# Design review: a minibinder against Protein yippee-like 3

## The starting design and its footprint

The target was Protein yippee-like 3, with this sequence: MVKQTKAKTFQAYLDSCHRRYSCVHCRAHLANHDDLISKSFQGSQGRAYLFNSVVNVGCGPAEERLLLTGLHAVADIYCENCHTTLGWKYEQAFELSQKYKEGKFIIELSHMIKDNGWD

The starting design was a 94-residue minibinder: GRRRRLTRRERRLLLRVAAELLASRARGEPPPKVDAIFLETRREPGESREEILAMMRLIRRGAERMVRVFRRGLAKPAEEVRREFEEVIERVAQ

Predicted structure:
Amino acid sequence: MVKQTKAKTFQAYLDSCHRRYSCVHCRAHLANHDDLISKSFQGSQGRAYLFNSVVNVGCGPAEERLLLTGLHAVADIYCENCHTTLGWKYEQAFELSQKYKEGKFIIELSHMIKDNGWD
Amino acid sequence: GRRRRLTRRERRLLLRVAAELLASRARGEPPPKVDAIFLETRREPGESREEILAMMRLIRRGAERMVRVFRRGLAKPAEEVRREFEEVIERVAQ
Repeated sequence: MVKQTKAKTFQAYLDSCHRRYSCVHCRAHLANHDDLISKSFQGSQGRAYLFNSVVNVGCGPAEERLLLTGLHAVADIYCENCHTTLGWKYEQAFELSQKYKEGKFIIELSHMIKDNGWD
Repeated sequence: GRRRRLTRRERRLLLRVAAELLASRARGEPPPKVDAIFLETRREPGESREEILAMMRLIRRGAERMVRVFRRGLAKPAEEVRREFEEVIERVAQ
């Protein structure tokens, strides 16, 4: 059995996940495929996936940004292990139709790999 | 309203949406939902919230039309889809 948690505060492991995504640069675990909400998002560098939750991810300060769907407060996110930029977190959506994004995470596909259980 | 011309900023943002949709299409990806398209800009000093939100509604309308063009043009040559995106952009402020 692999460890489910470690004493280190930001090194969570997804070893029991059937399918997971990991940081392309350092292989830190980032997300369980079961937390994937949508593959249909686009980020600044191509396709992006929307996740309900992530691990080993730090957030920068939330800033108001004008997005296609209205005003949002978003925070850039980064890998806590290697500090590469990953995408953003939707902190607040000011349009009612967009509130489903609040608390959710975008990771750009160029920053992650599929490892373990993808068969 | 009456016909008006796109500002340089409005045109640039619409062209960015078109470029991202063309790239996504070239990778064989399905048409995205408009809600999922990333496009970011910032309110500039002196712009009212109302002005910037009106601009973003216009950009969203153009993006919606371009997504429909993408969806209907899956079998079309990329150049034809690009021209249809340009037609959307030229007409969205009318």

All structures here were modelled, and the effects on binding are computed estimates that have not been tested experimentally.

The binder laid the loop between its first two helices across the target. Its Ala36, Leu39 and Thr41 made backbone hydrogen bonds with target Gln42, Leu68 and Leu66, respectively. Binder Phe38 lay against target Gln42, Gly43, Ser44 and Trp88, while binder Glu40 formed a salt bridge with target Arg65.

From helix 1, binder Ser24 hydrogen-bonded to target Gln42. From helix 2, binder Ile52 met target Leu66, and binder Met56, Ile59 and Ala63 gathered around target Leu68.

Each candidate was made from, and compared with, the baseline, meaning the best design up to that point. All mutations were in the binder.

## The central loop

The first candidate combined E40D and R43G, and predicted affinity was essentially unchanged. Binder Glu40 had lain against target Arg65 and Leu67, whereas binder Arg43 had only grazed target Leu66. Aspartate keeps the negative charge with less reach, and glycine removes the side chain altogether. The candidate could not be placed reliably on the target, so its new contacts were unknown. The starting design remained the baseline.

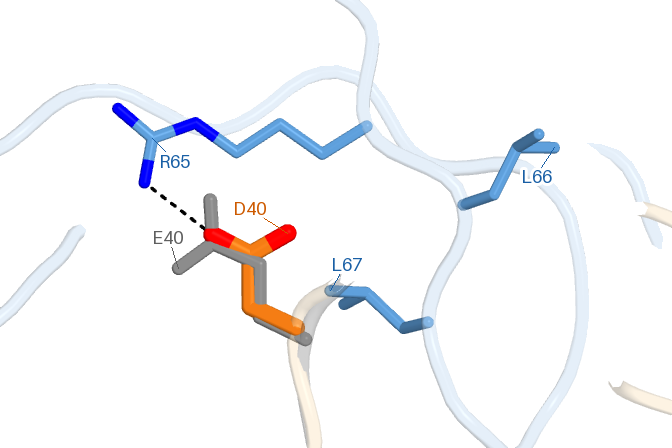
E40D is shown near target Arg65, Leu66 and Leu67, with the old side chain gray, the new one orange and the target's residues blue. Only one of the repeated predictions is pictured each time, with dashes for its possible hydrogen bonds; the text counts only contacts that most of the models share.

With A36F and F38L together, the modelled interaction became much stronger. Binder Phe36 kept alanine's contact with target Phe41 and its backbone bond to Gln42, and also reached Ser40. Binder Leu38 gave up target Ser44 but added Phe41, Ile106 and a backbone hydrogen bond to Gln42. Elsewhere, binder Glu20 met target Ser44, while binder Val34 and Ala63 drew away from target Leu68. Better nonpolar packing around target Phe41 plausibly helped, although this comparison could not divide the credit. Both mutations were carried forward.

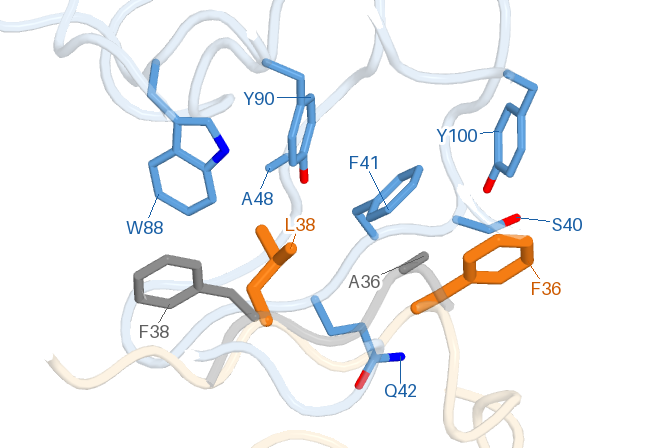
A36F and F38L are shown with target Ser40, Phe41, Gln42 and Trp88.

Pairing F36Y with I37L decreased predicted affinity. Binder Tyr36 met target Ser40, Phe41 and Gln42 as phenylalanine had, and binder Leu37 stayed against target Leu68. The contacts therefore did not explain the loss. Either the added hydroxyl or the shifted side-chain branch could have been responsible, and neither was kept.

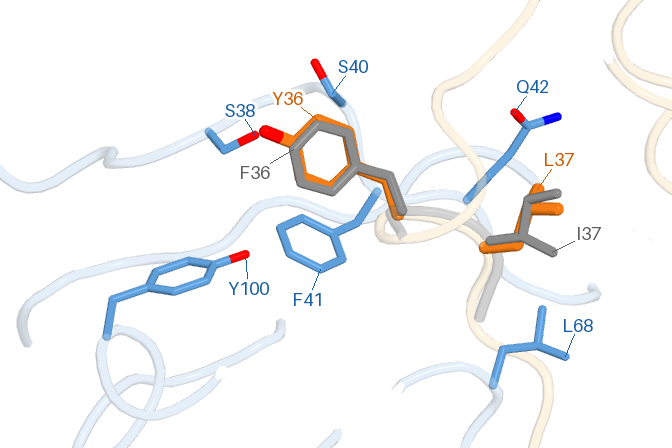
F36Y and I37L appear beside target Ser40, Phe41, Gln42 and Leu68.

The D35S candidate underperformed the baseline in silico. In the binder loop, Asp35 had rested against target Thr69, but serine only brushed Thr69 and Phe41. The shorter, uncharged side chain probably covered this patch less well, and aspartate stayed.

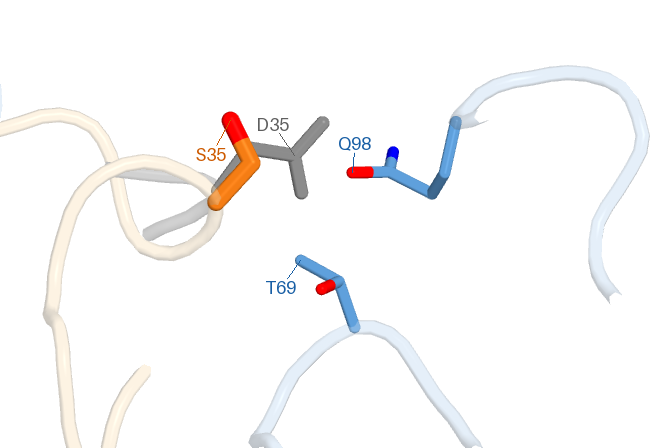
D35S is shown with target Thr69 and Gln98.

## Helix 2 beside target Leu66

M56T made the modelled interaction far weaker. In the baseline, binder Met56 extended from helix 2 to target Leu66 and Gly70. Threonine is shorter, more polar and less suited to a helix, so lost packing or a disturbed helix could have contributed. These explanations remained tentative because the candidate's position on the target was uncertain.

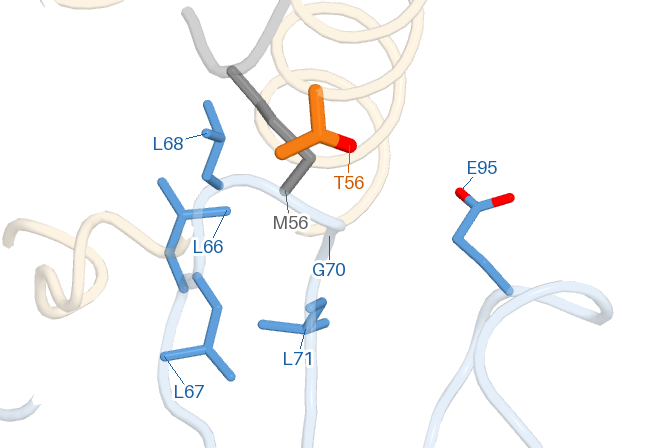
M56T appears with target Leu66, Leu67, Leu68 and Gly70.

## The surface around target Phe41 and Gln42

Predicted affinity fell with F36S. Binder Ser36 preserved the backbone hydrogen bond to target Gln42 but lost the ring's packing against Ser40 and Phe41. This single mutation suggested that the aromatic side chain contributed something beyond the backbone pairing, and phenylalanine was retained.

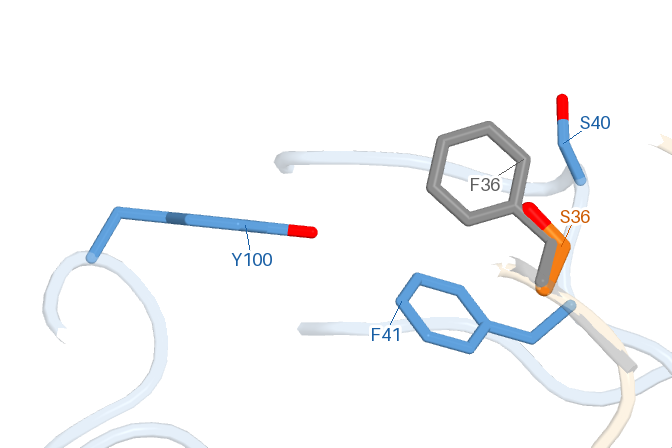
F36S is shown beside target Ser40, Phe41 and Tyr100.

Further along the loop, L38V caused a large decrease in predicted affinity. Binder Val38 still bonded to the backbone of target Gln42 and touched Gln42 and Trp88, but no longer reached Phe41, Gly43 or Ile106. Other links also disappeared, including the hydrogen bond from binder Ser24 to target Gln42 and a salt bridge from binder Arg43 to target Glu64. Valine seemed too short to fill this hydrophobic site.

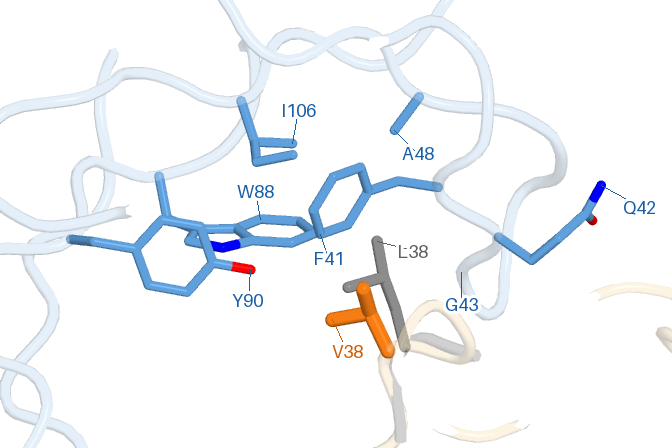
L38V is shown among target Phe41, Gln42, Gly43, Trp88 and Ile106.

The candidate carrying E20L in helix 1 outperformed the baseline in silico by a wide margin. Binder Glu20 had touched target Ser44, whereas leucine settled against Gln42 and Gly43. Glycine leaves the backbone accessible, and leucine could probably cover it without the cost of stripping water from a charge. Binder Leu53 also gained contact with target Leu66, while binder Leu38 lost target Trp88. E20L joined the baseline.

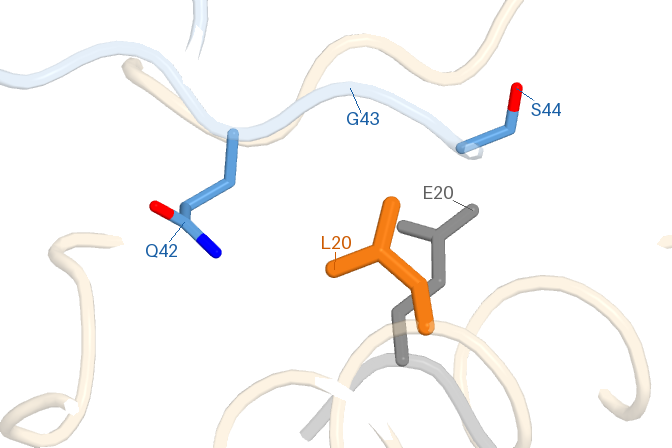
E20L appears next to target Gln42, Gly43 and Ser44.

F36S was then tested on this new baseline, and the modelled interaction weakened. This time binder Ser36 touched target Phe41 and kept the backbone bond to Gln42, but contact with Ser40 was again lost. The preference for phenylalanine thus held in both backgrounds, probably because a ring covers more of this surface.

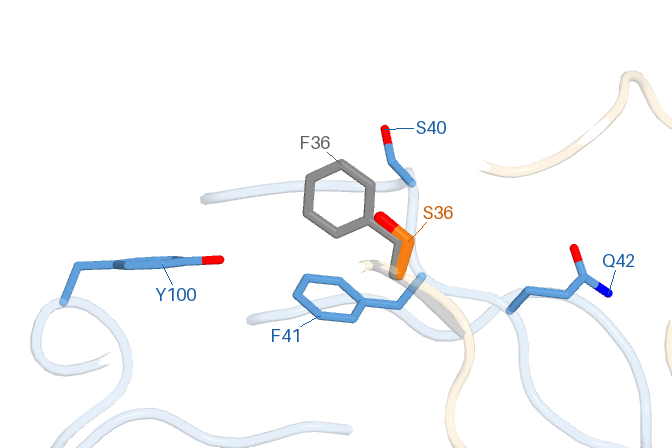
F36S is shown with target Ser40, Phe41, Gln42 and Tyr100.

## The loop and its flanking helices

Combining S24E and R42Q sharply decreased predicted affinity. In helix 1, binder Glu24 lay against target Gln42 without the hydrogen bond that serine had made. In the loop, binder Arg42 had formed a salt bridge with target Glu63 while sitting close to the like-charged target Arg65. Glutamine removed that potential repulsion but kept only a hydrogen bond to Glu63. Either mutation could have caused the loss, and both were dropped.

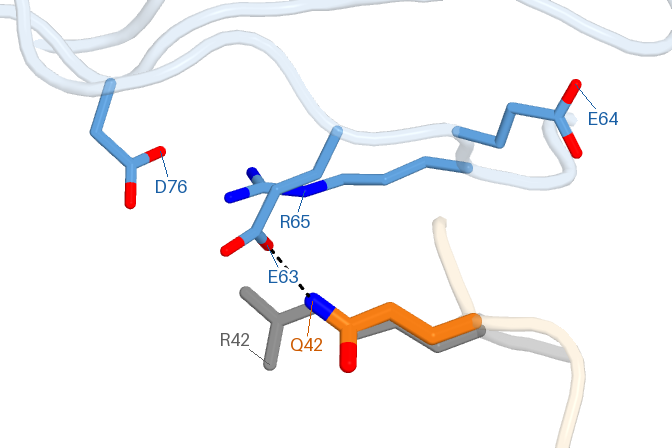
R42Q is shown near target Glu63, Glu64, Arg65 and Asp76.

L38F, which restored the starting residue, underperformed heavily in silico. Binder Phe38 kept the backbone bond to target Gln42 but lay against Leu67 and Trp88, abandoning leucine's packing with Phe41, Gln42, Gly43 and Ile106. Binder Leu20 also lost target Gly43, and binder Glu40 traded its packing for a salt bridge with target Arg65. Together with the valine result, this suggested a site selective for shape, with the rigid ring too bulky to sit where leucine did.

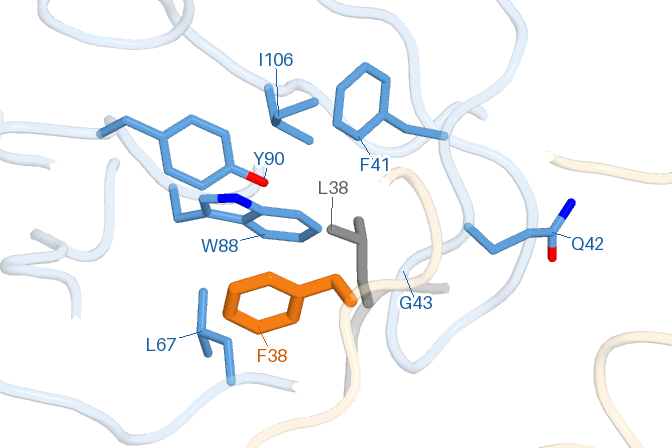
L38F appears among target Phe41, Gln42, Leu67, Trp88 and Ile106.

With A63L in helix 2, the modelled interaction became much weaker. Alanine and leucine both only skimmed target Leu68, so the local contact offered no explanation. Further away, binder Arg49 lost its salt bridge with target Glu64 and its contact with Leu71, although some loop residues gained packing. The extra bulk may have shifted how the helix and loop sat together.

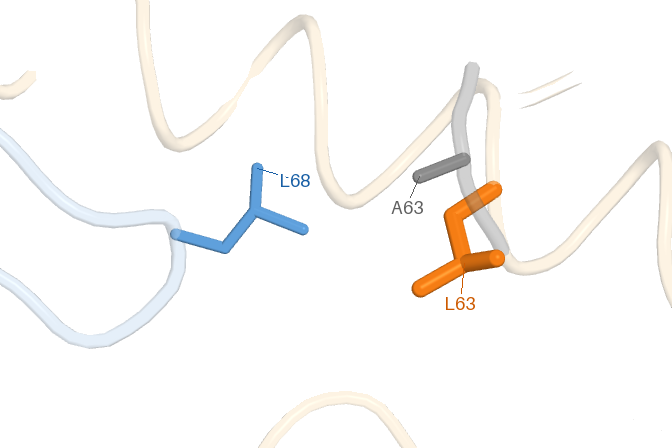
A63L is shown with target Leu68.

The loop mutation T41V lowered predicted affinity. Binder Val41 kept threonine's backbone hydrogen bond to target Leu66, but its neighbours rearranged. Among other shifts, binder Arg43 lost its salt bridge to target Glu64, while binder Glu40 gained one to target Arg65. Because valine is similar in shape to threonine, the missing hydroxyl may have mattered for the loop's conformation, though the mixed contact changes left this unresolved.

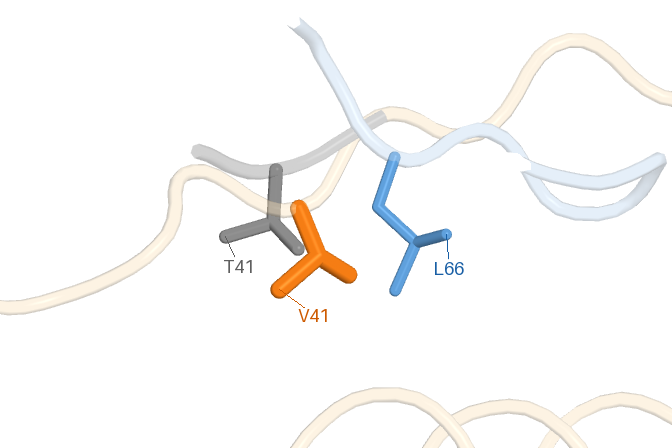
T41V is shown beside target Leu66.

## The helices at target Gln42 and Leu68

On its own, S24V increased predicted affinity. Binder Val24 replaced serine's hydrogen bond to target Gln42 with packing against the same residue. Binder Arg27 now supplied a hydrogen bond to that glutamine, and binder Leu38 regained target Trp88. Glutamine has nonpolar methylene groups as well as a polar tip, so a small hydrophobic neighbour and a separate polar partner may have suited it well. S24V was carried forward.

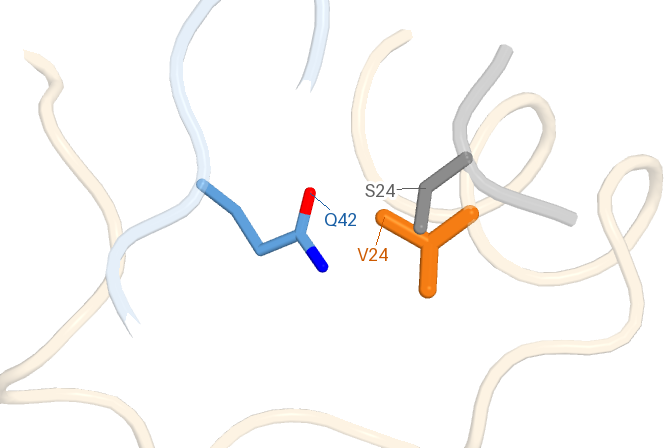
S24V appears next to target Gln42.

The L20H candidate underperformed this baseline in silico. Binder His20 still touched target Gln42 but lost Gly43, and binder Val24, Arg27 and Pro32 all lost their interactions with target Gln42. The flat, more polar ring apparently fitted less well than leucine and unsettled the surrounding cluster.

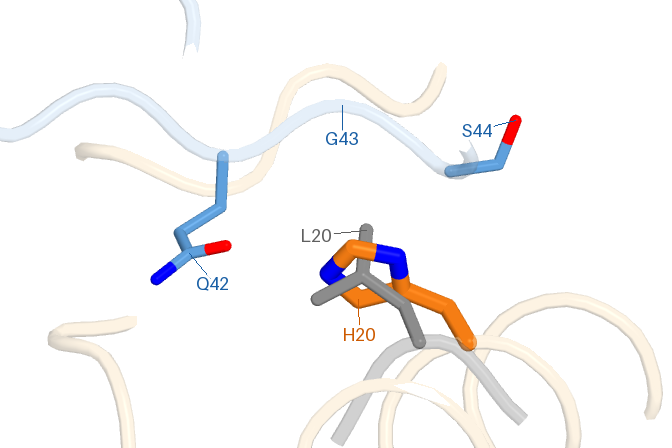
L20H is shown with target Gln42, Gly43 and Ser44.

V24T together with M56W greatly weakened the modelled interaction. Binder Thr24 exchanged valine's packing for a hydrogen bond to target Gln42. Binder Met56 had lain across target Leu66, Leu67 and Leu68; tryptophan contacted Leu66, Leu68 and Gly70 and hydrogen-bonded to the backbone of Leu67 and Leu68. However, binder Leu53 and Ile59 lost their target leucines, and binder Glu29 lost its salt bridge to target Arg47. The large indole may have displaced its neighbours, but neither mutation was tested alone.

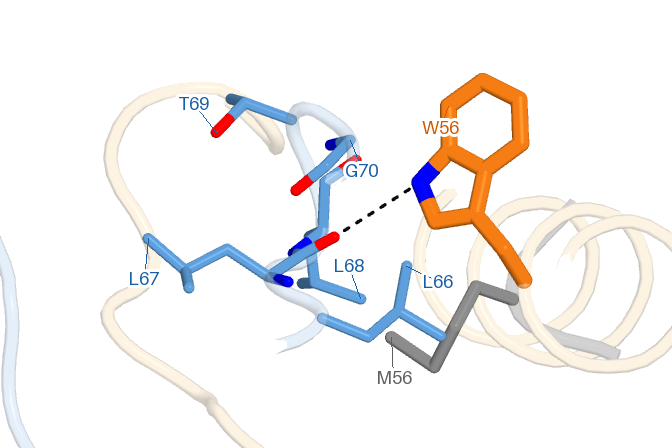
M56W appears with target Leu66, Leu67, Leu68, Thr69 and Gly70.

## The interface as a whole

The best design carried E20L, S24V, A36F and F38L, and it far outperformed the starting design in silico, with a confidently predicted interface.

Its sequence was: GRRRRLTRRERRLLLRVAALLLAVRARGEPPPKVDFILLETRREPGESREEILAMMRLIRRGAERMVRVFRRGLAKPAEEVRREFEEVIERVAQ

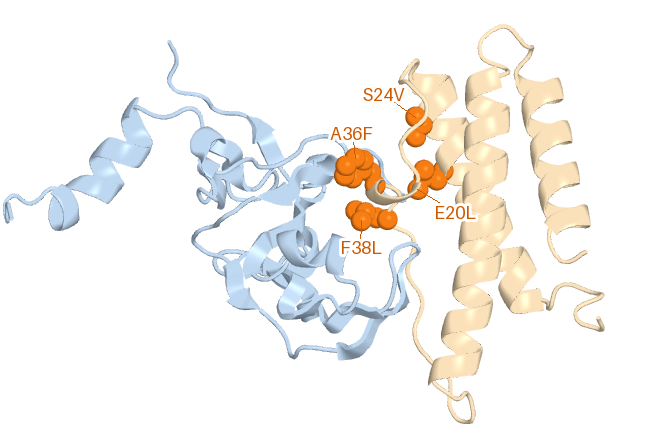
The final complex is shown with the target pale blue, the binder pale orange and the side chains that differ from the start as orange spheres.

The predictions favored a loop that paired its backbone with target Gln42 and Leu66 and carried closely fitting nonpolar side chains. At binder position 36, this meant phenylalanine over target Ser40 and Phe41. At position 38, it meant leucine reaching target Phe41 and Ile106, where both valine and phenylalanine were predicted to bind far more weakly. Binder Asp35 and Thr41 were preferred to serine and valine, respectively.

On helix 1, the models favored aliphatic residues around target Gln42, namely binder Leu20 and Val24, with Arg27 providing a hydrogen bond. On helix 2, they favored flexible Met56 across target Leu66 to Leu68, supported by binder Ile52, Leu53 and Ile59, with position 63 kept small. Binder Arg42, Arg43 and Arg49 complemented target Glu63 and Glu64, although their individual value was not isolated.

The predictions argued against charged or polar residues at binder position 20, serine at 36, threonine at 56 and added bulk at 63. They also gave reason to distrust a new hydrogen bond or salt bridge when it came at the expense of neighbouring hydrophobic packing.